# Mutating a helical minibinder against glutaredoxin

An arginine on a target loop stood out at this site, with two acidic side chains and a lysine of the starting binder gathered around it. The target was a glutaredoxin from Gammaproteobacteria, and the 76-residue minibinder met it through helices 1 and 4.

Target sequence: MSNIIIYTTAYCPYCVHAKRLLDSKTIEYTEISVGSDPTKRADMMQKSQRRTVPQIFNGDTHIGDCMELYGFESDGTLDKLLA

Starting binder: QSAKEIYIPFYQSLQYYPMIGDYRAFRINIERAIKAAKKNGEEELLKRMLYLRKNPKDIKAIEDLIIMLDMILEKQ

This is the structural model for those sequences.
């Protein structure tokens, strides 16, 4: 079973786009807001090696940011990554 | 116009303009944000915005400012 996690902030437009794609595929995900929480942002950065949101994971596997998520959808590999 | 009403569009333009090249919106929003930061005495924010206005392609500076604004916009 998948464990989809998305790290977000409140006003992030690419977070909205990423969630829209996941919603369109009926994916259940846990949203972790990192806005004013330095500990959650540090955890995201350690796990993804990225500084900004969104970042999408399946368990401990880093899938990518918004553009990467849409890229995987476009090339037909996203469903496997989300499984 | 409140600070949030000015900083939110600027924050969002920071994420868009390096990807889609929409520098017009960025230039409008950063000037408004600079004016607001001066009025509100937000010295560190202002310093970063002035640097980015001169160096709009510096990706690390863009990311630093996005992260700083995340904290500012979501604080209570």
């Amino acid at each position: 079973m998948s464990n989809i996690i998305i790290y977000t902030t409140a006003y992030c437009p690419y977070c909205v786009h990423a969630k829209r794609l996941l919603d369109s595929k009926t994916i259940e995900y846990t949203e972790i807001s990192v806005g004013s929480d330095p500990t959650k942002r540090a955890d995201m950065m350690q796990k993804s090696q990225r500084r900004t949101v969104p970042q999408i994971f399946n368990g401990d596997t880093h899938i990518g940011d918004c553009m990467e998520l849409y890229g995987f959808e476009s090339d037909g590999t996203l469903d496997k990554l989300l499984a | 116009q409140s600070a949030k009403e000015i900083y939110i569009p600027f924050y969002q333009s920071l994420q868009y303009y390096p990807m889609i090249g929409d520098y017009r919106a960025f230039r409008i929003n950063i000037e408004r944000a600079i004016k607001a930061a001066k009025k509100n005495g937000e010295e560190e924010l202002l310093k970063r915005m002035l640097y980015l206005r001169k160096n709009p392609k510096d990706i690390k500076a863009i990311e630093d400012l996005i992260i700083m604004l995340d904290m500012i916009l979501e604080k209570q």

All structures and outcomes here were computed, and none was measured.

## Trial 1: E63D

The E63D mutation seemed to hurt predicted binding badly. Binder E63, on helix 4, had formed a salt bridge with target R51 and packed against target T52. With aspartate, no reliable complex emerged. Since the charge was unchanged, the shorter side chain probably lacked the necessary reach.

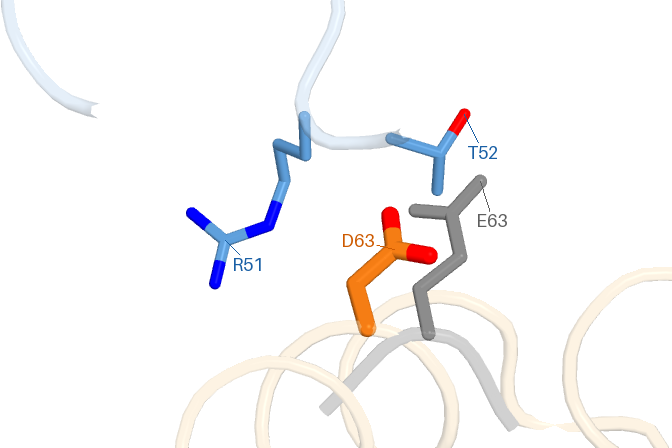
E63D beside target R51 and T52, with the old side chain gray, the new one orange and target residues blue. Dashes in these pictures mark polar contacts in a single prediction; the text counts only contacts that most of the models share.

## Trial 2: Q15L

Looked at Q15L, and the prediction was reduced binding. On helix 1, glutamine had rested against target P13 and Y14, whereas leucine touched only target C12. Binder Y16 and D70 lost their hydrogen bonds to target H17 and T9, respectively, and binder E63 came away from target T52. The branched, nonpolar side chain may have shifted how both helices sat.

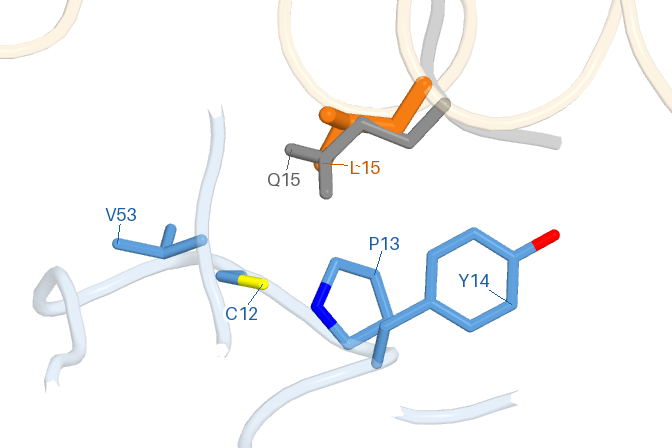
Q15L with target C12, P13, Y14 and V53.

## Trial 3: I8Y/Q12V/D70W/E74H

After I8Y/Q12V/D70W/E74H, the binder showed a large loss in predicted affinity and could not be placed with confidence. In the baseline, binder I8 had packed against target Y11, while binder Q12 and E74 hydrogen-bonded to the target backbone at Y11 and A10. Binder D70 had paired with target R41. Replacing several polar anchors while adding bulk was a plausible cause, though no single mutation could be blamed.

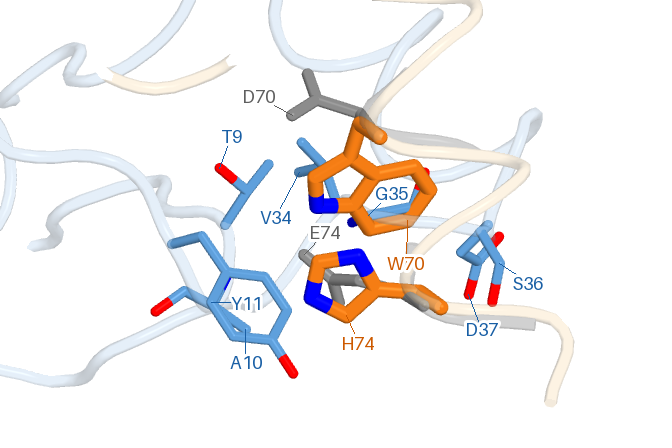
E74H and D70W laid onto the baseline pose, near target T9, A10, Y11 and G35.

## Trial 4: Q15W/M19F/K60N/K75S

Q15W/M19F/K60N/K75S seemed to do nothing to predicted binding. Tryptophan covered target C12 and V53 as well as P13 and Y14, but binder Q12 lost contact with target P13. Position 19 exchanged target Y14 for M67. K60N removed a positive charge near target R51, and K75S gave up a glancing contact with target S36. Gains and losses may have cancelled.

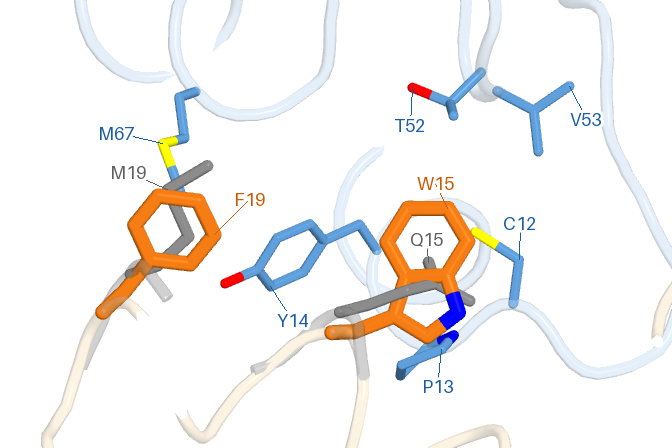
Q15W and M19F with target C12, P13, Y14, V53 and M67.

## Trial 5: I8V/Q15M/K60L/D70A

Looked at I8V/Q15M/K60L/D70A, which was predicted to reduce binding sharply. No dependable binding mode was found. Alanine could supply neither the salt bridge to target R41 nor the hydrogen bond to target T9 that binder D70 had made, and valine offered less surface to target Y11. The individual effects remained unresolved.

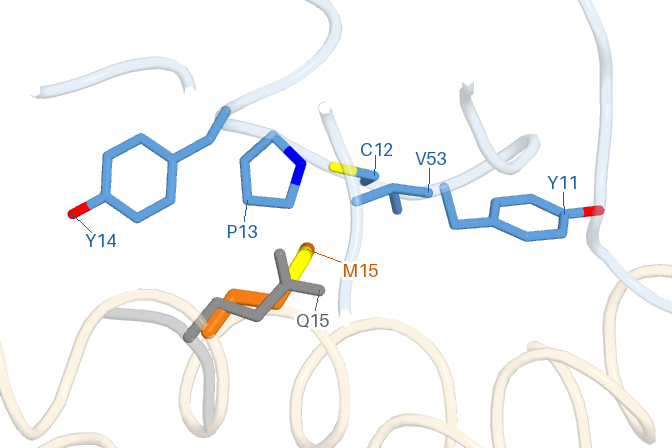
Q15M overlaid on the baseline pose, beside target C12, P13 and Y14.

## Trial 6: Q15H

After Q15H, the binder showed a gain in predicted affinity, and this became the baseline. Histidine kept glutamine's contacts with target P13 and Y14 and added target C12. Binder I66 also settled against target T52. A compact, flat, polar ring apparently suited this patch, spanning residues that glutamine and leucine had each covered only in part.

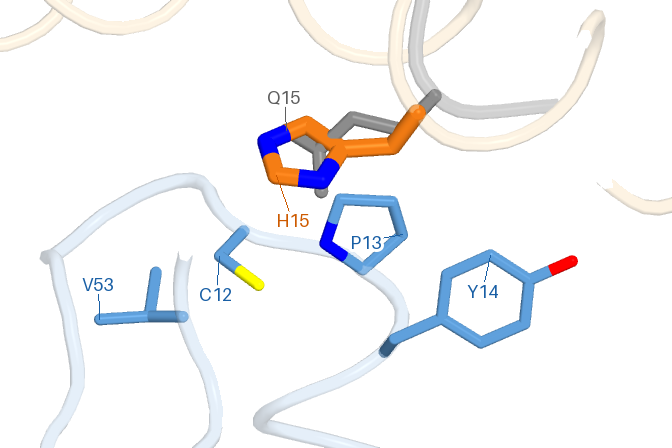
Q15H with target C12, P13, Y14 and V53.

## Trial 7: M71Y

M71Y seemed to make no difference to computed binding and was not kept. Methionine on helix 4 had only grazed target G35 and S36, while tyrosine packed against target S36. A ring resting on a small polar residue probably buried too little to matter.

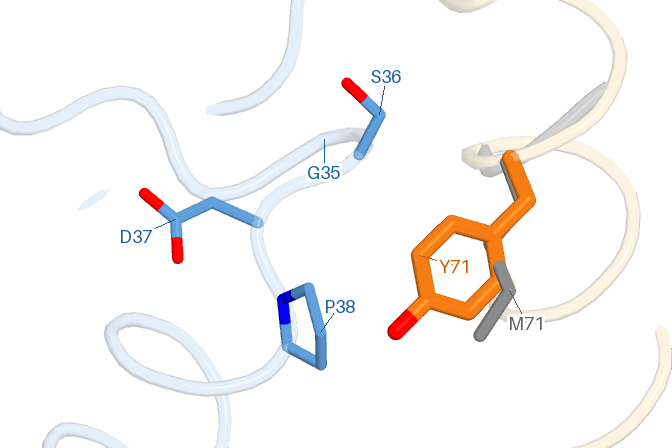
M71Y beside target G35, S36, D37 and P38.

## Trial 8: E63K

Looked at E63K, and the call was much weaker predicted binding. Lysine still touched target T52 but lost both the salt bridge and the packing with target R51. Binder I66 left target T52, and a new contact between binder D70 and target R41 did not compensate. Together with E63D, this suggested that the position needed both negative charge and length.

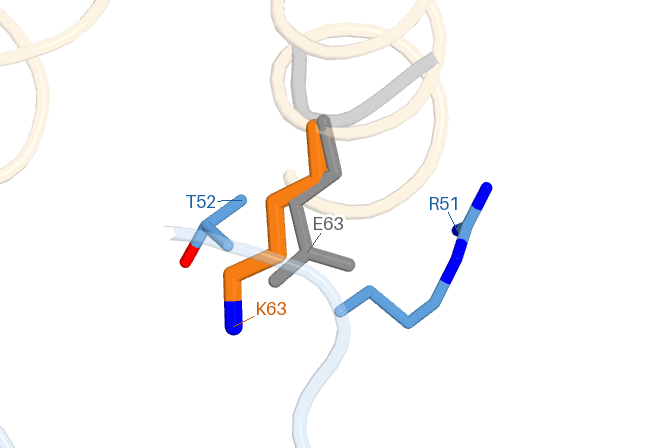
E63K with target R51 and T52.

## Trial 9: Y7F/M19F/A25G/K60N

After Y7F/M19F/A25G/K60N, predicted affinity fell below the baseline. Position 19 again traded target Y14 for M67, and binder N60 only brushed target R51, where lysine had placed a like charge. Binder positions 7 and 25 made no lasting target contact before or after. Glycine may have destabilized helix 2, but that was not tested alone.

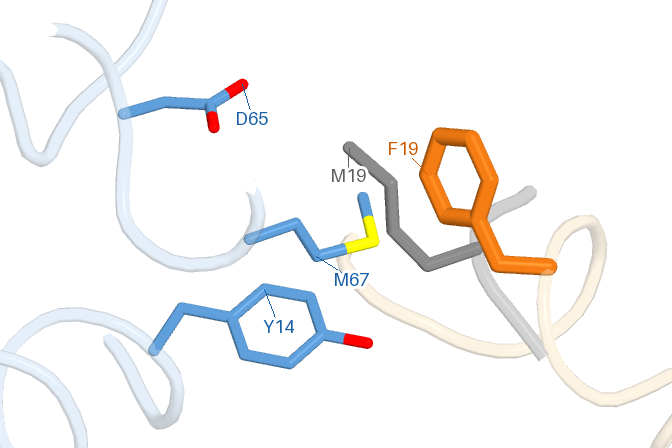
M19F with target Y14, D65 and M67.

## Trial 10: Y11S/H15Y/Y16H/E74Q

Y11S/H15Y/Y16H/E74Q seemed to hurt modelled binding severely. Serine lost the binder tyrosine's hydrogen bond to target T9 and its packing against target Y11 and C12. Binder Q74 no longer bonded to the backbone of target A10. Hydrogen bonds from binder K4 to target Y11 and binder D70 to target T9 also disappeared. The new rings at 15 and 16 kept their packing partners, so the damage probably lay around the target's T9–Y11 loop.

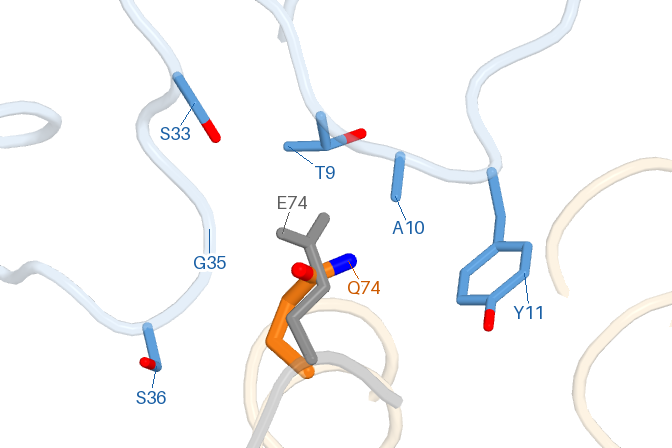
E74Q with target T9, A10, G35 and S36.

## Trial 11: E63Y/D64L/D70S/L73I

Looked at E63Y/D64L/D70S/L73I, and predicted binding dropped steeply, leaving no trustworthy pose. The set removed the acids that had paired with target R51 and R41, and reshaped the side chain lying against target Y11. Lost charge pairing was the likeliest explanation, consistent with the single mutations at position 63.

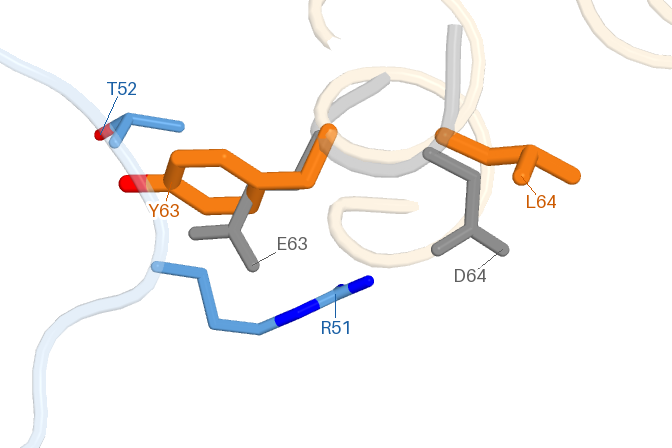
E63Y and D64L laid onto the baseline pose, beside target R51 and T52.

## Trial 12: E74R

After E74R, the binder showed a large loss in computed affinity. Glutamate had packed against target T9, A10 and G35 and hydrogen-bonded to the A10 backbone. Arginine touched only target G35 and S36. A carboxylate can accept a hydrogen bond from a backbone amide and arginine's side chain cannot, which may explain why it left that loop.

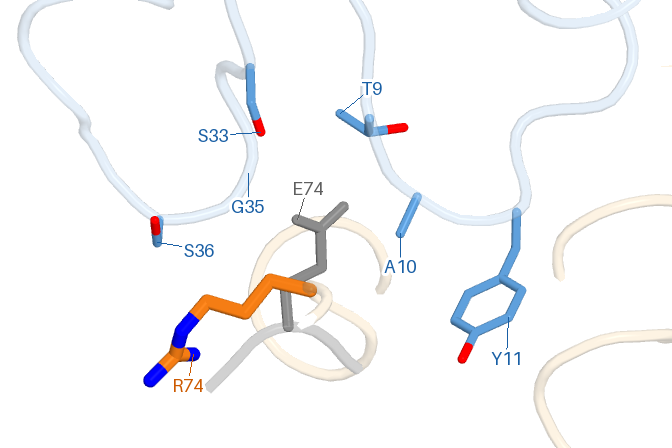
E74R with target T9, A10, G35 and S36.

## Trial 13: I8Y/Q12Y/E63Y/I66Y

I8Y/Q12Y/E63Y/I66Y seemed to damage predicted binding heavily, and no convincing complex formed. Tyrosines replaced the isoleucines lying against target Y11 and T52, the glutamine bonded to the target Y11 backbone, and the glutamate paired with target R51. Crowding and the missing salt bridge could both have contributed.

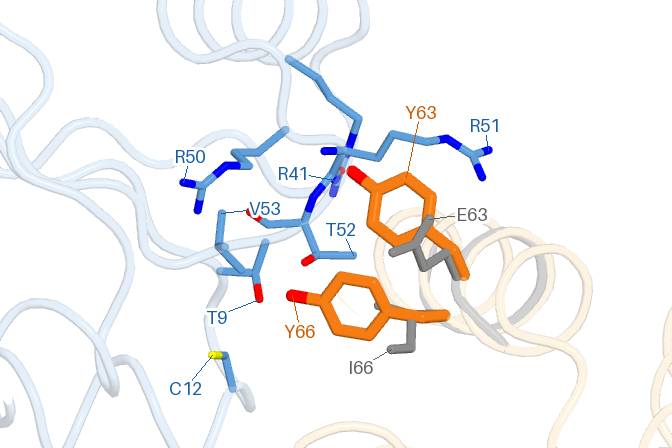
E63Y and I66Y overlaid on the baseline pose, near target R41, R51, T52 and V53.

## Trial 14: P18K/M19F/I20G/I30T

Looked at P18K/M19F/I20G/I30T, which was predicted to enhance binding, and all four mutations entered the baseline. Binder K18 hydrogen-bonded to target T52, where proline had made no stable contact. Binder F19 now reached target M67 while retaining target Y14. Binder G20 and T30 had no persistent target partners, and binder K4 lost its bond to target Y11. Removing proline may have regularized helix 1 and seated the phenylalanine better, but no mutation was isolated.

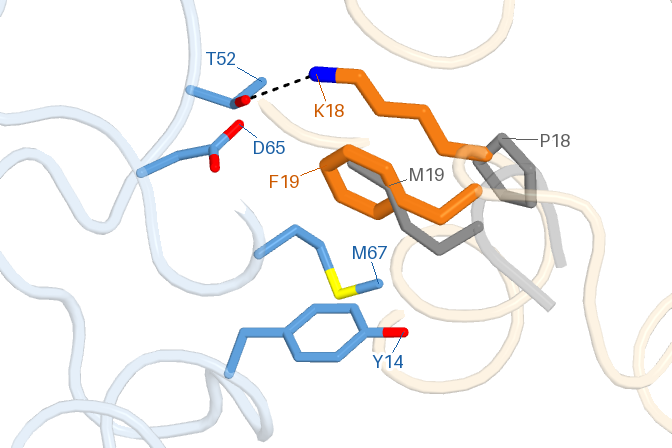
M19F and P18K with target Y14, T52, D65 and M67.

## Trial 15: H15Q/E43K/M71E/K75S

After H15Q/E43K/M71E/K75S, the binder showed lower predicted affinity than the baseline. Position 15 lost target C12 and binder I66 lost target T52, undoing the gains of trial 6. Binder E63 also stopped packing against target R51, and position 71 against target S36. Binder K43 and S75 made no regular target contact. The return to glutamine was the leading suspect.

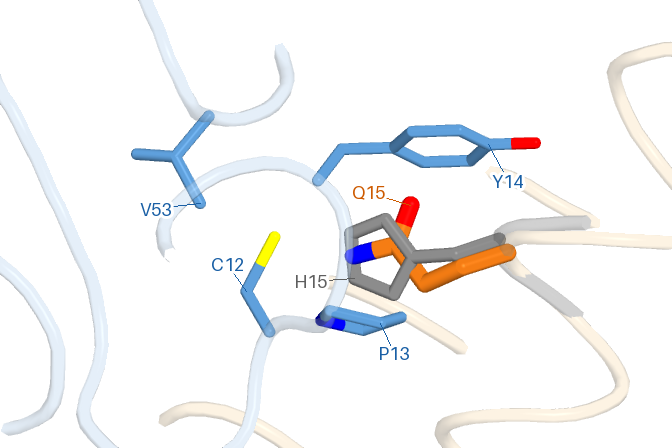
H15Q with target C12, P13, Y14 and V53.

## Trial 16: M71F

M71F seemed to leave predicted binding unchanged, so methionine stayed. Phenylalanine kept the contact with target S36 and added target P38, while binder D70 gained packing against target R41. As with tyrosine, extra aromatic surface here appeared to offer little.

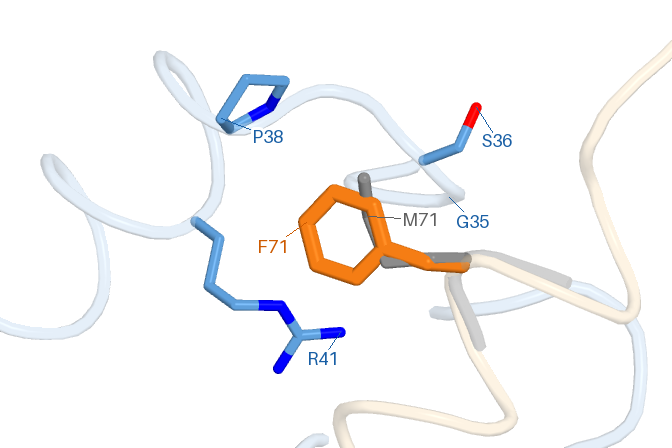
M71F with target G35, S36, P38 and R41.

## Trial 17: P9K/Y11N/K38R/E42R

Looked at P9K/Y11N/K38R/E42R, and the prediction was stronger binding, so the set was carried forward. The contacts did not explain it. Binder N11 only skimmed target Y11, giving up tyrosine's packing and its hydrogen bond to target T9. Binder D70 also lost its bond to target T9, though it gained contact with target G35. The other mutated positions had no consistent target contact. Replacing another proline might have steadied helix 1.

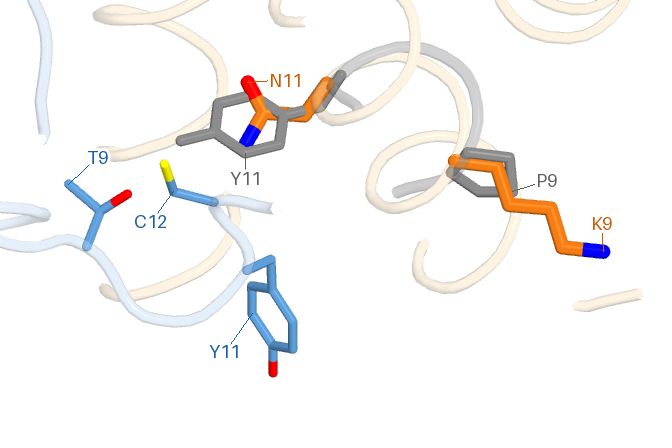
Y11N and P9K with target T9, Y11 and C12.

## Trial 18: N11Y/H15Y/Y16R/M49L

After N11Y/H15Y/Y16R/M49L, predicted affinity was about level with the baseline, which was retained. Binder Y11 recovered its earlier contacts. Binder Y15 extended histidine's footprint to target T52 and V53 and hydrogen-bonded to the V53 backbone. However, position 16 lost target Y14, binder K18 lost its bond to target T52, and binder D70 left target G35. Position 49 stayed off the interface. The new contacts may simply have offset those lost.

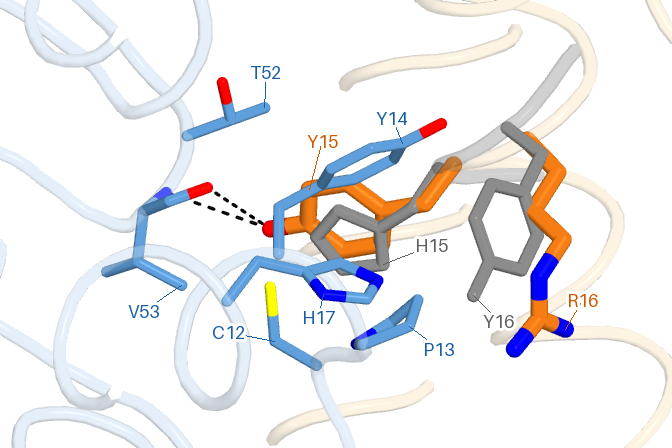
H15Y and Y16R with target C12, P13, Y14, T52 and V53.

## The final design

The best design came from trial 17. It carried P9K/Y11N/Q15H/P18K/M19F/I20G/I30T/K38R/E42R and was predicted to bind far better than the start, with a confidently modelled interface.

Final binder: QSAKEIYIKFNQSLHYYKFGGDYRAFRINTERAIKAARKNGREELLKRMLYLRKNPKDIKAIEDLIIMLDMILEKQ

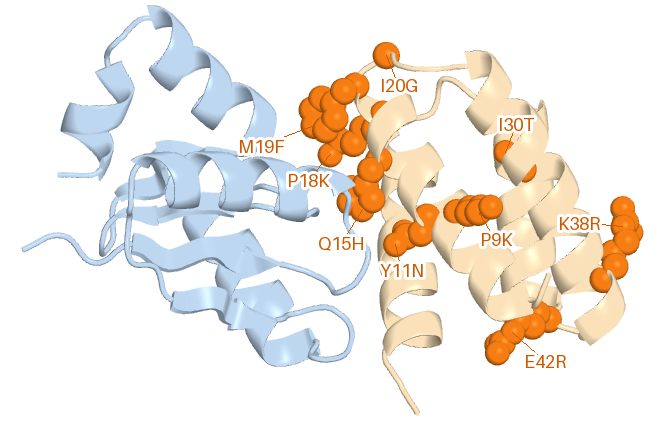
The final complex, with the target pale blue, the binder pale orange and side chains that differ from the start as orange spheres.

## What this target wants from a binder

On helix 4, the predictions favored acids. The clearest cases were glutamate at 63, reaching target R51, and glutamate at 74, bonding to the backbone of target A10. Binder D64 and D70 paired with target R51 and R41, although they were only mutated in groups. Binder I66, I67 and L73 supplied nonpolar packing alongside them.

On helix 1, the predictions favored histidine at 15, spanning target C12, P13 and Y14. Larger rings there were tolerated in some combinations without a net gain. Binder I8 and Q12 held target Y11, and binder Y16 covered target P13 and Y14. Lysine at 18 and phenylalanine at 19 belonged to one improving set, and both improving sets removed a proline from this helix. Tyrosine at binder position 11 appeared dispensable in the final background.

The predictions argued against shortening E63, reversing the charge at 63 or 74, placing leucine at 15, and replacing several polar anchors at once. Aromatic rings at 71 added contact without improving predicted binding.